The target is an HTH merR-type domain-containing protein.

Target sequence: MRIGELAAQAGLSRDAIRFYEKIGLVTGRRLANGYRDFPPEEVPWLQYVRTAQALGFSLAEIAQTREELREQPDTAAALSALFAEKIKVIDARMTQLAALRAELDARVGTGCPLRAAG

Starting nanobody (VHH), numbered sequentially along the chain: EVQLVESGGGVVQPGGSLRLSCAASGSLSSLNLLYWYRQAAGIERELIATIDSGGNPIYVDSVKGRFTISRDNSENTMYLQMNSLRAEDTGLYYCAADRFTLDDSEEYWGQGTLVTVSS

Here is the predicted structure of the unmutated complex.
């Protein structure tokens, strides 16, 4: 697919994709007519890259992840394990936010401090 | 929302130097990729330099070795140090940024600062 279609499907700017290509996070092939062509599997990979960056992971960490996946004999299993670990980080943050929300909710209209959770 | 405001443009002689600044109204650390563009009269805007959140820059060949992009998250400001300026560097310089969200990305642009390199 062309860079414009890849950008639209991955939810990124074209310039973000060009930057990622220059640092080796995404690989395109130059066709005989001079156009760049990207494999369709780059879409889910770039969606992962965008999400990981939004969560605060560095591009160096994300690049290391790709190298580790390429070394795995079962790439599908390795990718699934990686996603499970990222979900744990997200779940922990969601739990912290839920606890804060519950603390604030209990204080609404009372003026009293919440009872300590333990 | 983030607003970007460029400053530091002006008139300089060939071989001279200028330092452009791009101040962000929000937190610069929330912006995942930062960019400098320039636009000469009658020409489409061109990307000239980028920098990621880790401070890793990339430059186009025409400015490599002469321009240095940097970011200072504590000052909420991105910089472009321009050395050995040439007449062809004349143009309107824009800063821009991408902020990545879980679902999409958001793009921000400044209004530009004019750089004129003339003898």
């Amino acid at each position: 697919m062309r860079i414009g279609e890849l950008a639209a499907q991955a939810g990124l700017s074209r310039d973000a994709i060009r930057f990622y290509e220059k640092i080796g996070l995404v690989t395109g092939r130059r066709l005989a007519n001079g156009y760049r062509d990207f494999p369709p599997e780059e879409v889910p990979w770039l969606q992962y890259v965008r999400t990981a960056q939004a969560l605060g992971f560095s591009l160096a960490e994300i690049a290391q992840t790709r190298e580790e996946l390429r070394e795995q004999p079962d790439t599908a299993a390795a990718l699934s394990a990686l996603f499970a670990e990222k979900i744990k980080v997200i779940d922990a943050r969601m739990t912290q936010l839920a606890a804060l929300r519950a603390e604030l909710d209990a204080r609404v209209g009372t003026g009293c401090p919440l009872r300590a959770a333990g | 929302e983030v607003q970007l405001v460029e400053s530091g443009g002006g008139v300089v002689q060939p071989g001279g130097s200028l330092r452009l600044s791009c101040a962000a109204s929000g937190s610069l650390s929330s912006l995942n990729l930062l960019y400098w563009y320039r636009q000469a009269a009658g020409i489409e805007r061109e990307l000239i330099a980028t920098i990621d959140s880790g401070g890793n820059p990339i430059y186009v060949d025409s400015v490599k070795g002469r321009f240095t992009i940097s970011r200072d998250n504590s000052e909420n400001t991105m910089y472009l140090q321009m050395n050995s300026l040439r007449a062809e560097d004349t143009g309107l310089y824009y800063c821009a940024a991408d902020r990545f969200t879980l679902d999409d990305s958001e793009e921000y642009w400044g209004q530009g600062t004019l750089v004129t390199v003339s003898s």

All structures and effects described here are model predictions, and none has been tested experimentally.

## Variant 1: positions 100 and 103

The model predicts that tyrosine in place of the binder's Phe100, with glycine in place of Asp103, weakens the interface. In the starting design, Phe100 of CDR3 lies against target Leu12, Tyr20, Arg50 and Gln53, and the Asp103 backbone hydrogen-bonds to target Arg50. The variant cannot be placed reliably, so its contacts offer no explanation. The starting sequence remains the working design.

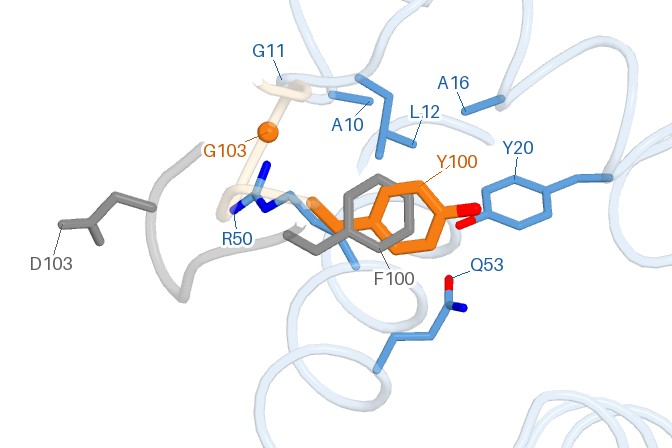
Tyr100 and Gly103 laid onto the earlier pose near target Leu12, Tyr20 and Arg50, with old side chains gray, new ones orange and target residues blue. Throughout, dashed lines are the polar contacts of just the one model drawn; the description keeps to bonds found in a majority of the models.

## Variant 2: positions 102 and 104

With phenylalanine in place of Leu102 and glycine in place of Asp104, the binder shows improved predicted binding. Phe102 keeps leucine's backbone hydrogen bond to target Arg50 and its contact with Leu55, and the larger ring also reaches target Thr51. Position 104 only grazes the target before and after. Binder Asn32 gains a hydrogen bond to the backbone of target Gln53, while binder Asp103 loses its bond to Arg50. Broader nonpolar contact or a more flexible loop could explain the gain, and both substitutions are carried forward.

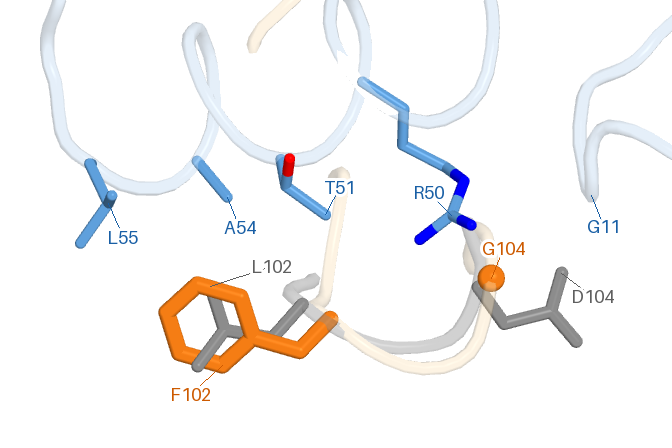
The Phe102 and Gly104 substitutions beside target Gly11, Arg50, Thr51 and Leu55.

## Variant 3: positions 98 and 100

A variant with threonine in place of Asp98 and aspartate in place of Phe100 is set against the working design, and its predicted binding is far inferior. Asp98 hydrogen-bonds to target Ser13 beforehand, but no dependable arrangement emerges afterward. Putting a charge in the partly nonpolar site of Phe100 is probably costly, although either substitution could be responsible. Neither is kept.

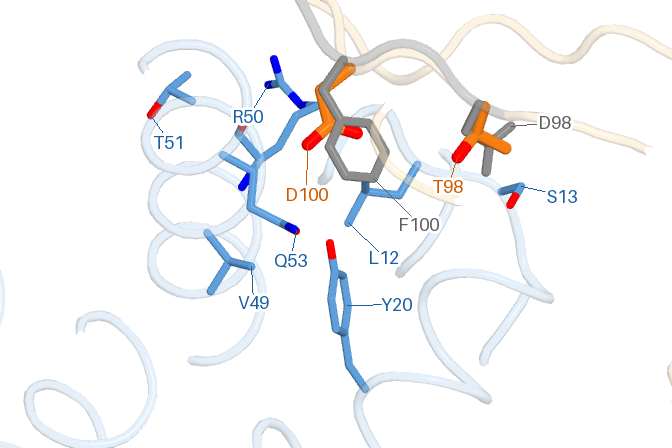
Thr98 and Asp100 superimposed on the earlier pose, near target Leu12, Ser13, Tyr20 and Arg50.

## Variant 4: positions 100 and 105

Owing to glutamate in place of Phe100 and histidine in place of Ser105, the modelled complex weakens greatly. In the working design, Ser105 hydrogen-bonds to the backbone of target Gly11 through both its own backbone and its hydroxyl. The variant's geometry is uncertain, but histidine may be too bulky for that close approach, and position 100 again carries a charge. The working design stands.

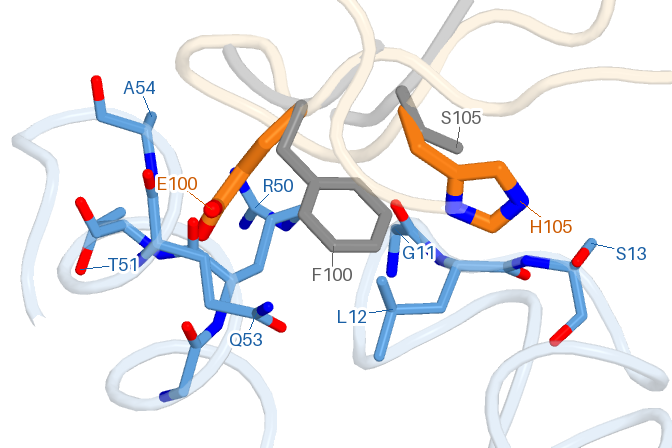
Glu100 and His105 overlaid on the earlier pose, with target Gly11, Leu12, Arg50 and Gln53.

## Variant 5: positions 33 and 52

According to the model, valine in place of Leu33 and serine in place of Asp52 weaken the interface. Leu33 of CDR1 rests on target Ala16 and Phe19, and Asp52 of CDR2 on target Phe19 and Leu59. Their shorter replacements merely brush target Tyr20 and Leu59, respectively. Both lose contact with Phe19, suggesting that side-chain reach matters around this ring. The pair is dropped.

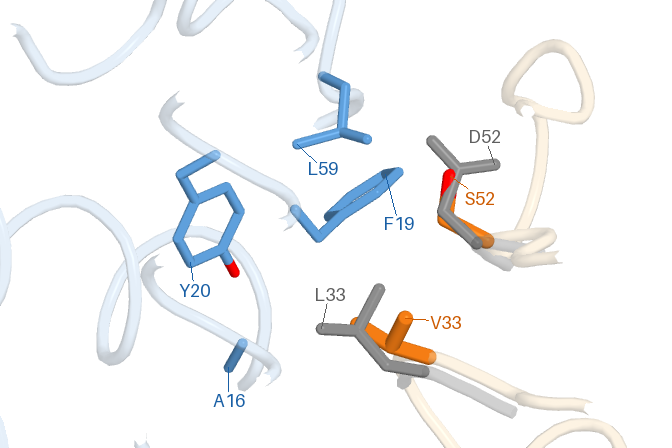
The Val33 and Ser52 substitutions with target Ala16, Phe19, Tyr20 and Leu59.

## Variant 6: positions 32 and 100

Following the introduction of lysine in place of Asn32 and isoleucine in place of Phe100, predicted binding is impaired. The substitutions remove the CDR1 amide that bonds to the backbone of target Gln53 and exchange a flat ring for a branched side chain. The new contacts are unresolved, so a poor fit of isoleucine is only one possibility. Neither is retained.

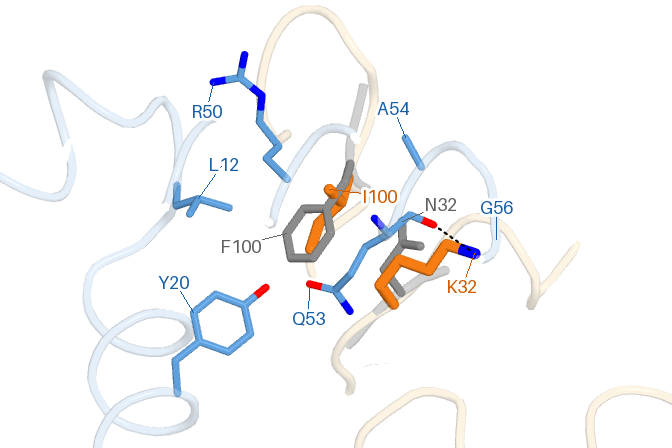
The Lys32 and Ile100 substitutions near target Leu12, Tyr20, Arg50 and Gln53.

## Variant 7: positions 100 and 104

Compared with the working design, a variant with tyrosine in place of Phe100 and aspartate in place of Gly104 has far inferior computed binding. It adds a hydroxyl to the ring facing target Leu12 and Tyr20, and restores a charge near target Gly11 and Arg50. Without a trustworthy structure, the loss cannot be traced to either change, and both are set aside.

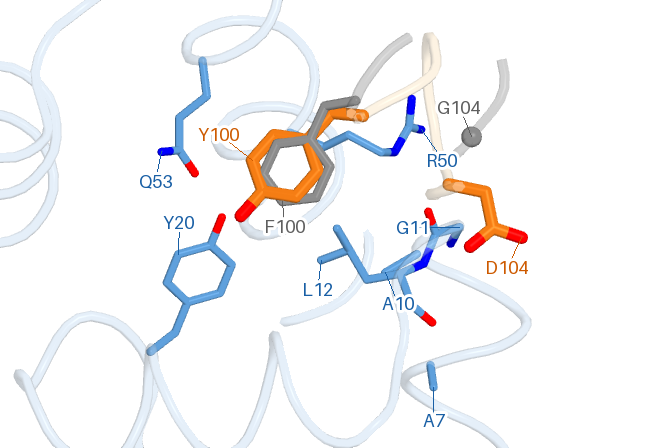
Tyr100 and Asp104 laid onto the earlier pose beside target Gly11, Leu12, Tyr20 and Arg50.

## Variant 8: positions 100 and 103

With methionine in place of Phe100 and glycine in place of Asp103, the complex is predicted to strengthen. Met100 retains contact with target Leu12, Arg50 and Gln53 and trades Tyr20 for Ala54, while position 103 stays at the margin of target Arg50. Binder Asn32 and Ser105 also settle against target Gln53 and Leu12, respectively. A flexible, unbranched nonpolar chain may follow this surface well, although its effect is not separated from that of glycine. Both enter the working design.

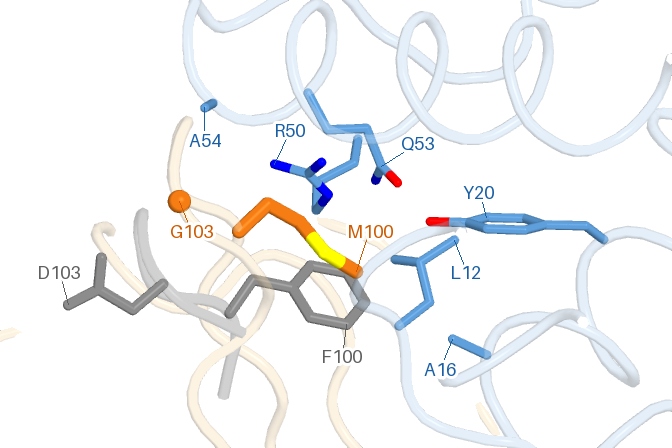
The Met100 and Gly103 substitutions among target Leu12, Tyr20, Arg50, Gln53 and Ala54.

## Variant 9: positions 104 and 105

The model indicates that alanine in place of Gly104, with glycine in place of Ser105, sharply weakens the interface. Gly104 makes little contact, whereas Ser105 bonds to target Gly11 and leans on Leu12. Losing the serine side chain could loosen this end of CDR3, but the variant's placement is too uncertain to confirm that. The working design is unchanged.

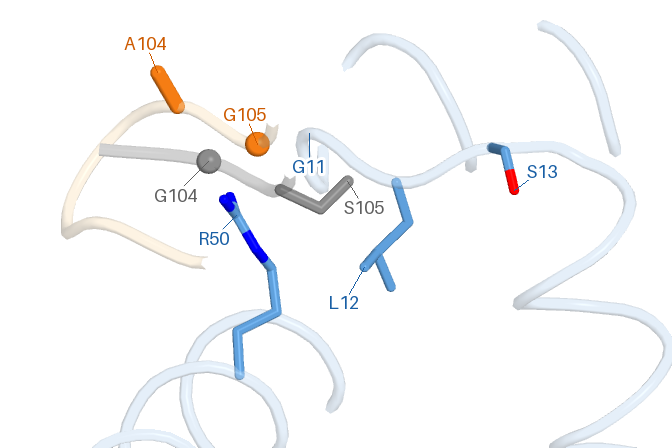
The Ala104 and Gly105 substitutions near target Gly11, Leu12, Ser13 and Arg50.

## Variant 10: positions 32 and 105

With glycine in place of both Asn32 and Ser105, the complex shows severely impaired predicted binding. The side chains that hydrogen-bond to the target backbone at Gln53 and Gly11 are both removed, and no clear binding mode remains. Every variant that replaces Ser105 fares badly, which suggests a role for serine, though each carries a second substitution. Neither glycine is adopted.

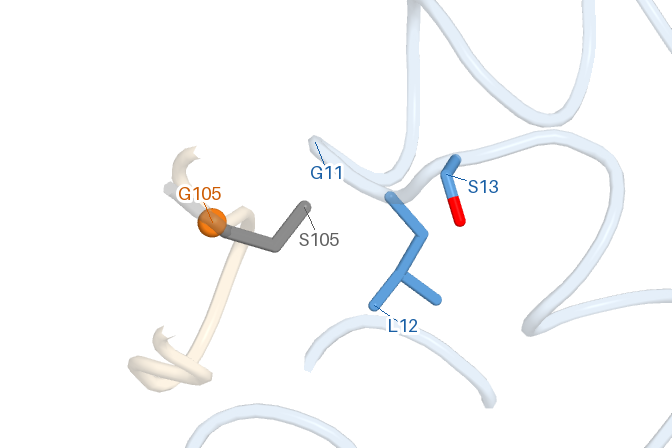
Gly105 superimposed on the earlier pose beside target Gly11, Leu12 and Ser13.

## Variant 11: positions 102 and 104

A variant with leucine in place of Phe102 and aspartate in place of Gly104 is set against the working design, and its expected binding is far inferior. This reverses variant 2, removing the ring that covers target Thr51 and Leu55. The new contacts cannot be assigned, but the result supports Phe102 and Gly104 as a pair in this background, and both stay.

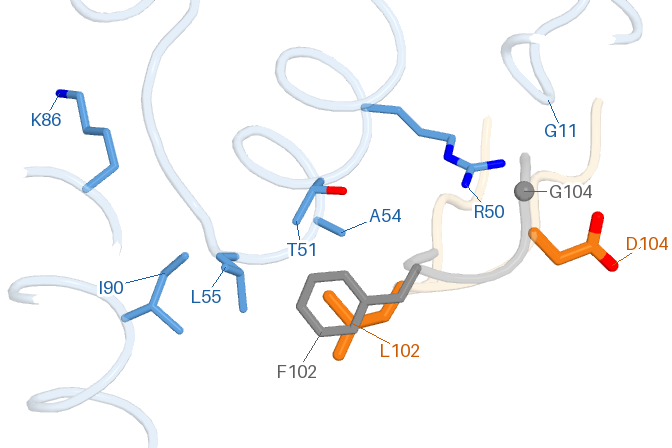
The Leu102 and Asp104 substitutions with target Gly11, Arg50, Thr51 and Leu55.

## Variant 12: positions 33 and 102

Owing to tyrosine in place of Leu33 and glutamine in place of Phe102, the modelled complex weakens markedly. Leu33 sits among target Ala16, Phe19 and Tyr20, where tyrosine may be too large. Polar glutamine may also suit target Leu55 less well than phenylalanine does. Both explanations are tentative because the variant has no reliable structure, and it is not carried forward.

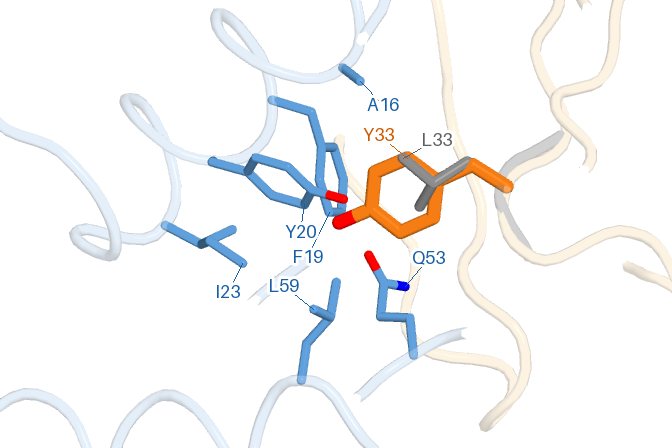
Tyr33 overlaid on the earlier pose among target Ala16, Phe19, Tyr20 and Ile23.

## Variant 13: positions 52 and 98

The model predicts that glutamate in place of both Asp52 and Asp98 strengthens the interface. Asp52 by now touches only target Leu59, whereas Glu52 also reaches Phe19. Glu98 keeps the hydrogen bond to target Ser13, adds one to its backbone and lies closely against it. An extra methylene plausibly gives each acid useful reach without altering its charge. Binder Asn32 and Leu33 lose their packing against target Gln53 and Tyr20, respectively. Both glutamates join the working design.

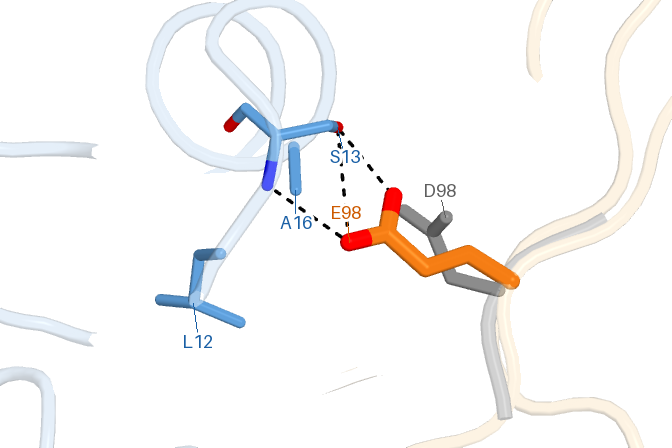
The Glu98 substitution beside target Leu12, Ser13 and Ala16.

## Variant 14: positions 100 and 102

Following the introduction of serine in place of Met100 and lysine in place of Phe102, computed binding is greatly impaired. The outgoing side chains together cover target Leu12, Arg50, Thr51, Gln53, Ala54 and Leu55. The variant cannot be positioned with confidence, but serine is probably too small to cover its share, and lysine brings positive charge near target Arg50. Neither is kept.

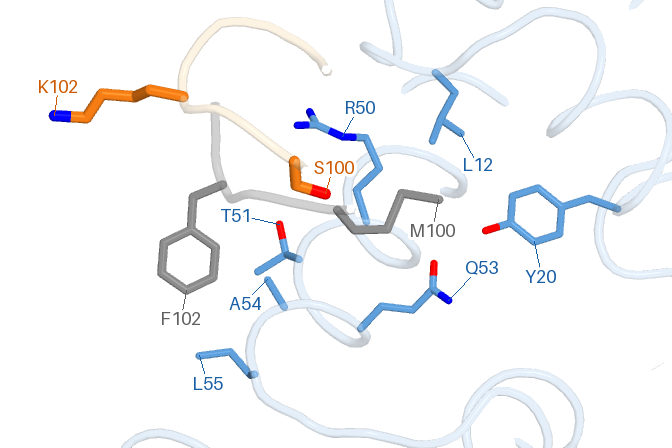
The Ser100 and Lys102 substitutions with target Leu12, Arg50, Ala54 and Leu55.

## Variant 15: positions 100 and 102

Set against the working design, a variant with tyrosine in place of Met100 and leucine in place of Phe102 has about the same predicted binding. Both positions lose target Ala54, but Tyr100 meets target Tyr20 and hydrogen-bonds to it. Binder Tyr35 gains a bond to target Ser13, while binder Ser105 leaves target Leu12. These changes may offset one another. Tyr100 is thus tolerated here despite variants 1 and 7, although the working design stays as it is.

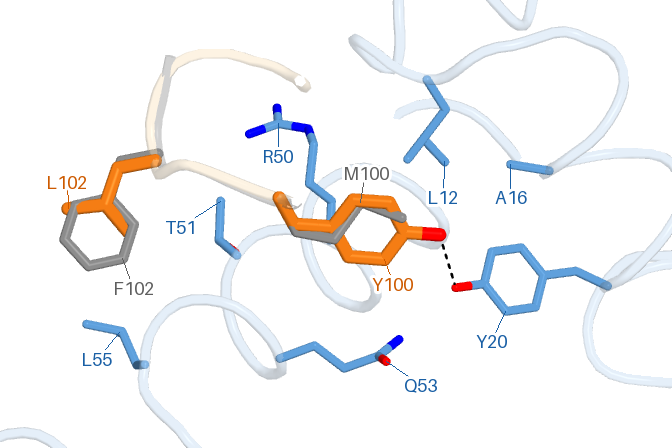
The Tyr100 and Leu102 substitutions among target Leu12, Tyr20, Arg50 and Leu55.

## Variant 16: positions 52 and 102

With aspartate in place of Glu52 and leucine in place of Phe102, the complex is predicted to hold about as well as before. Asp52 still touches target Phe19 and Leu59. Leu102 keeps the backbone bond to target Arg50 and the contacts with Thr51 and Leu55, losing only Ala54. An aromatic ring at position 102 therefore seems dispensable in this background. The working design is retained.

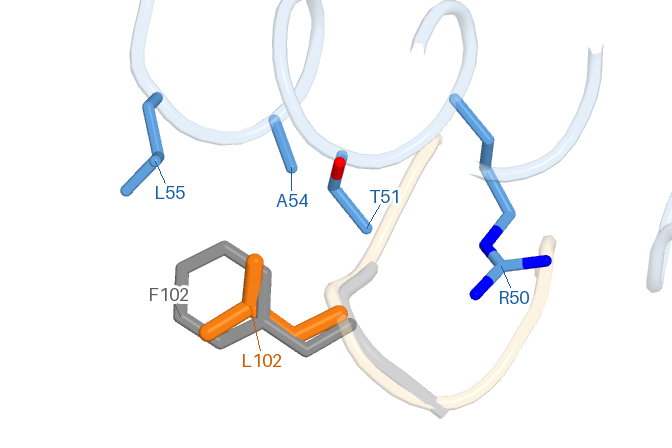
The Leu102 substitution beside target Arg50, Thr51, Ala54 and Leu55.

## Variant 17: positions 35 and 104

In the model, histidine in place of Tyr35 and leucine in place of Gly104 weaken the interface. Tyr35 of CDR1 lies against target Asp15 and bonds to the Ala16 backbone, whereas His35 touches target Phe19 instead. Leu104 makes closer contact with target Gly11.

The binder's framework residues Tyr37 and Leu47 also release Asp15, and its Leu33 leaves Ala16. New contacts, including a salt bridge from binder Arg45 to target Asp15, apparently fail to compensate. Both substitutions are dropped.

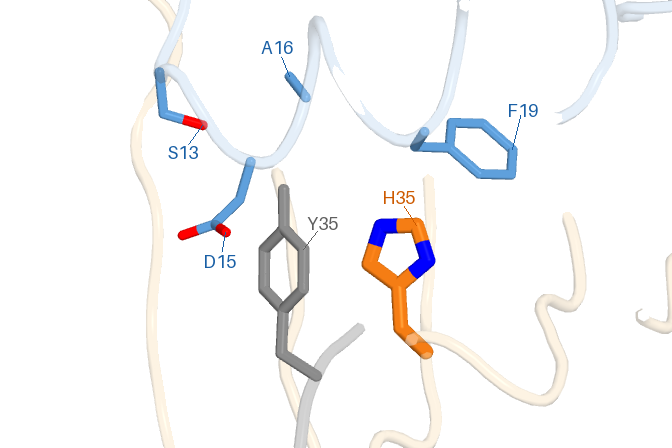
The His35 substitution with target Ser13, Asp15, Ala16 and Phe19.

## Variant 18: positions 52 and 104

With aspartate in place of both Glu52 and Gly104, predicted binding is essentially unchanged. Asp52 maintains contact with target Phe19 and Leu59, and Asp104 rests on target Gly11. Binder Gly103 gains a backbone bond to target Arg50, while binder Ser105 loses target Leu12. Together with variant 16, this hints that Glu98 matters more than Glu52, although neither is changed alone. The working design stands.

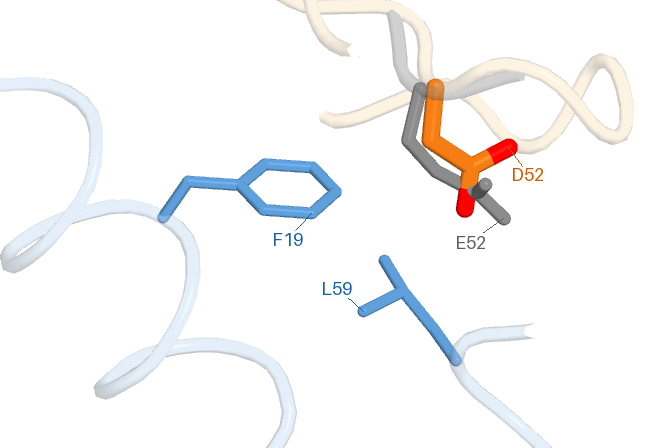
The Asp52 substitution beside target Phe19 and Leu59.

## What the predictions favor

Variant 13 is the best design overall, differing from the start by Glu52, Glu98, Met100, Phe102, Gly103 and Gly104. Its predicted binding is far better than that of the starting design, and its interface is modelled with moderate confidence.

Final sequence: EVQLVESGGGVVQPGGSLRLSCAASGSLSSLNLLYWYRQAAGIERELIATIESGGNPIYVDSVKGRFTISRDNSENTMYLQMNSLRAEDTGLYYCAAERMTFGGSEEYWGQGTLVTVSS

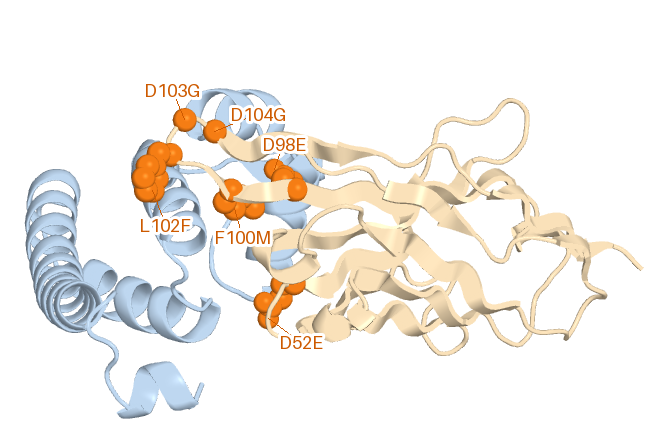
The final complex, with the target pale blue, the binder pale orange and side chains that differ from the start as orange spheres.

The predictions favor a CDR3 that lays sizeable, largely nonpolar side chains across target Leu12 and the helical stretch from Arg50 to Leu55. Methionine at binder position 100 and phenylalanine at 102 serve well, with tyrosine and leucine, respectively, tolerated in the final background. The backbones of binder residues 101 and 102 hydrogen-bond to target Arg50. On either side, the favored residues are glutamate at 98, reaching target Ser13, and serine at 105, pairing with target Gly11. Glycines at 103 and 104 make little contact, and the value of Gly104 appears to depend on context.

Outside CDR3, the favored binder surrounds target Phe19 with Leu33, Thr50, Ile58 and either aspartate or glutamate at 52, and holds target Asp15 with Tyr35, Tyr37 and Leu47.

The predictions disfavor acidic, small polar or β-branched residues at binder position 100, glutamine or lysine at 102, shorter side chains at 33 and 52, tyrosine at 33, and replacement of Tyr35 or Ser105. Variants replacing Asn32 also fare worse. Because all substitutions come in pairs, each single-position preference remains an inference.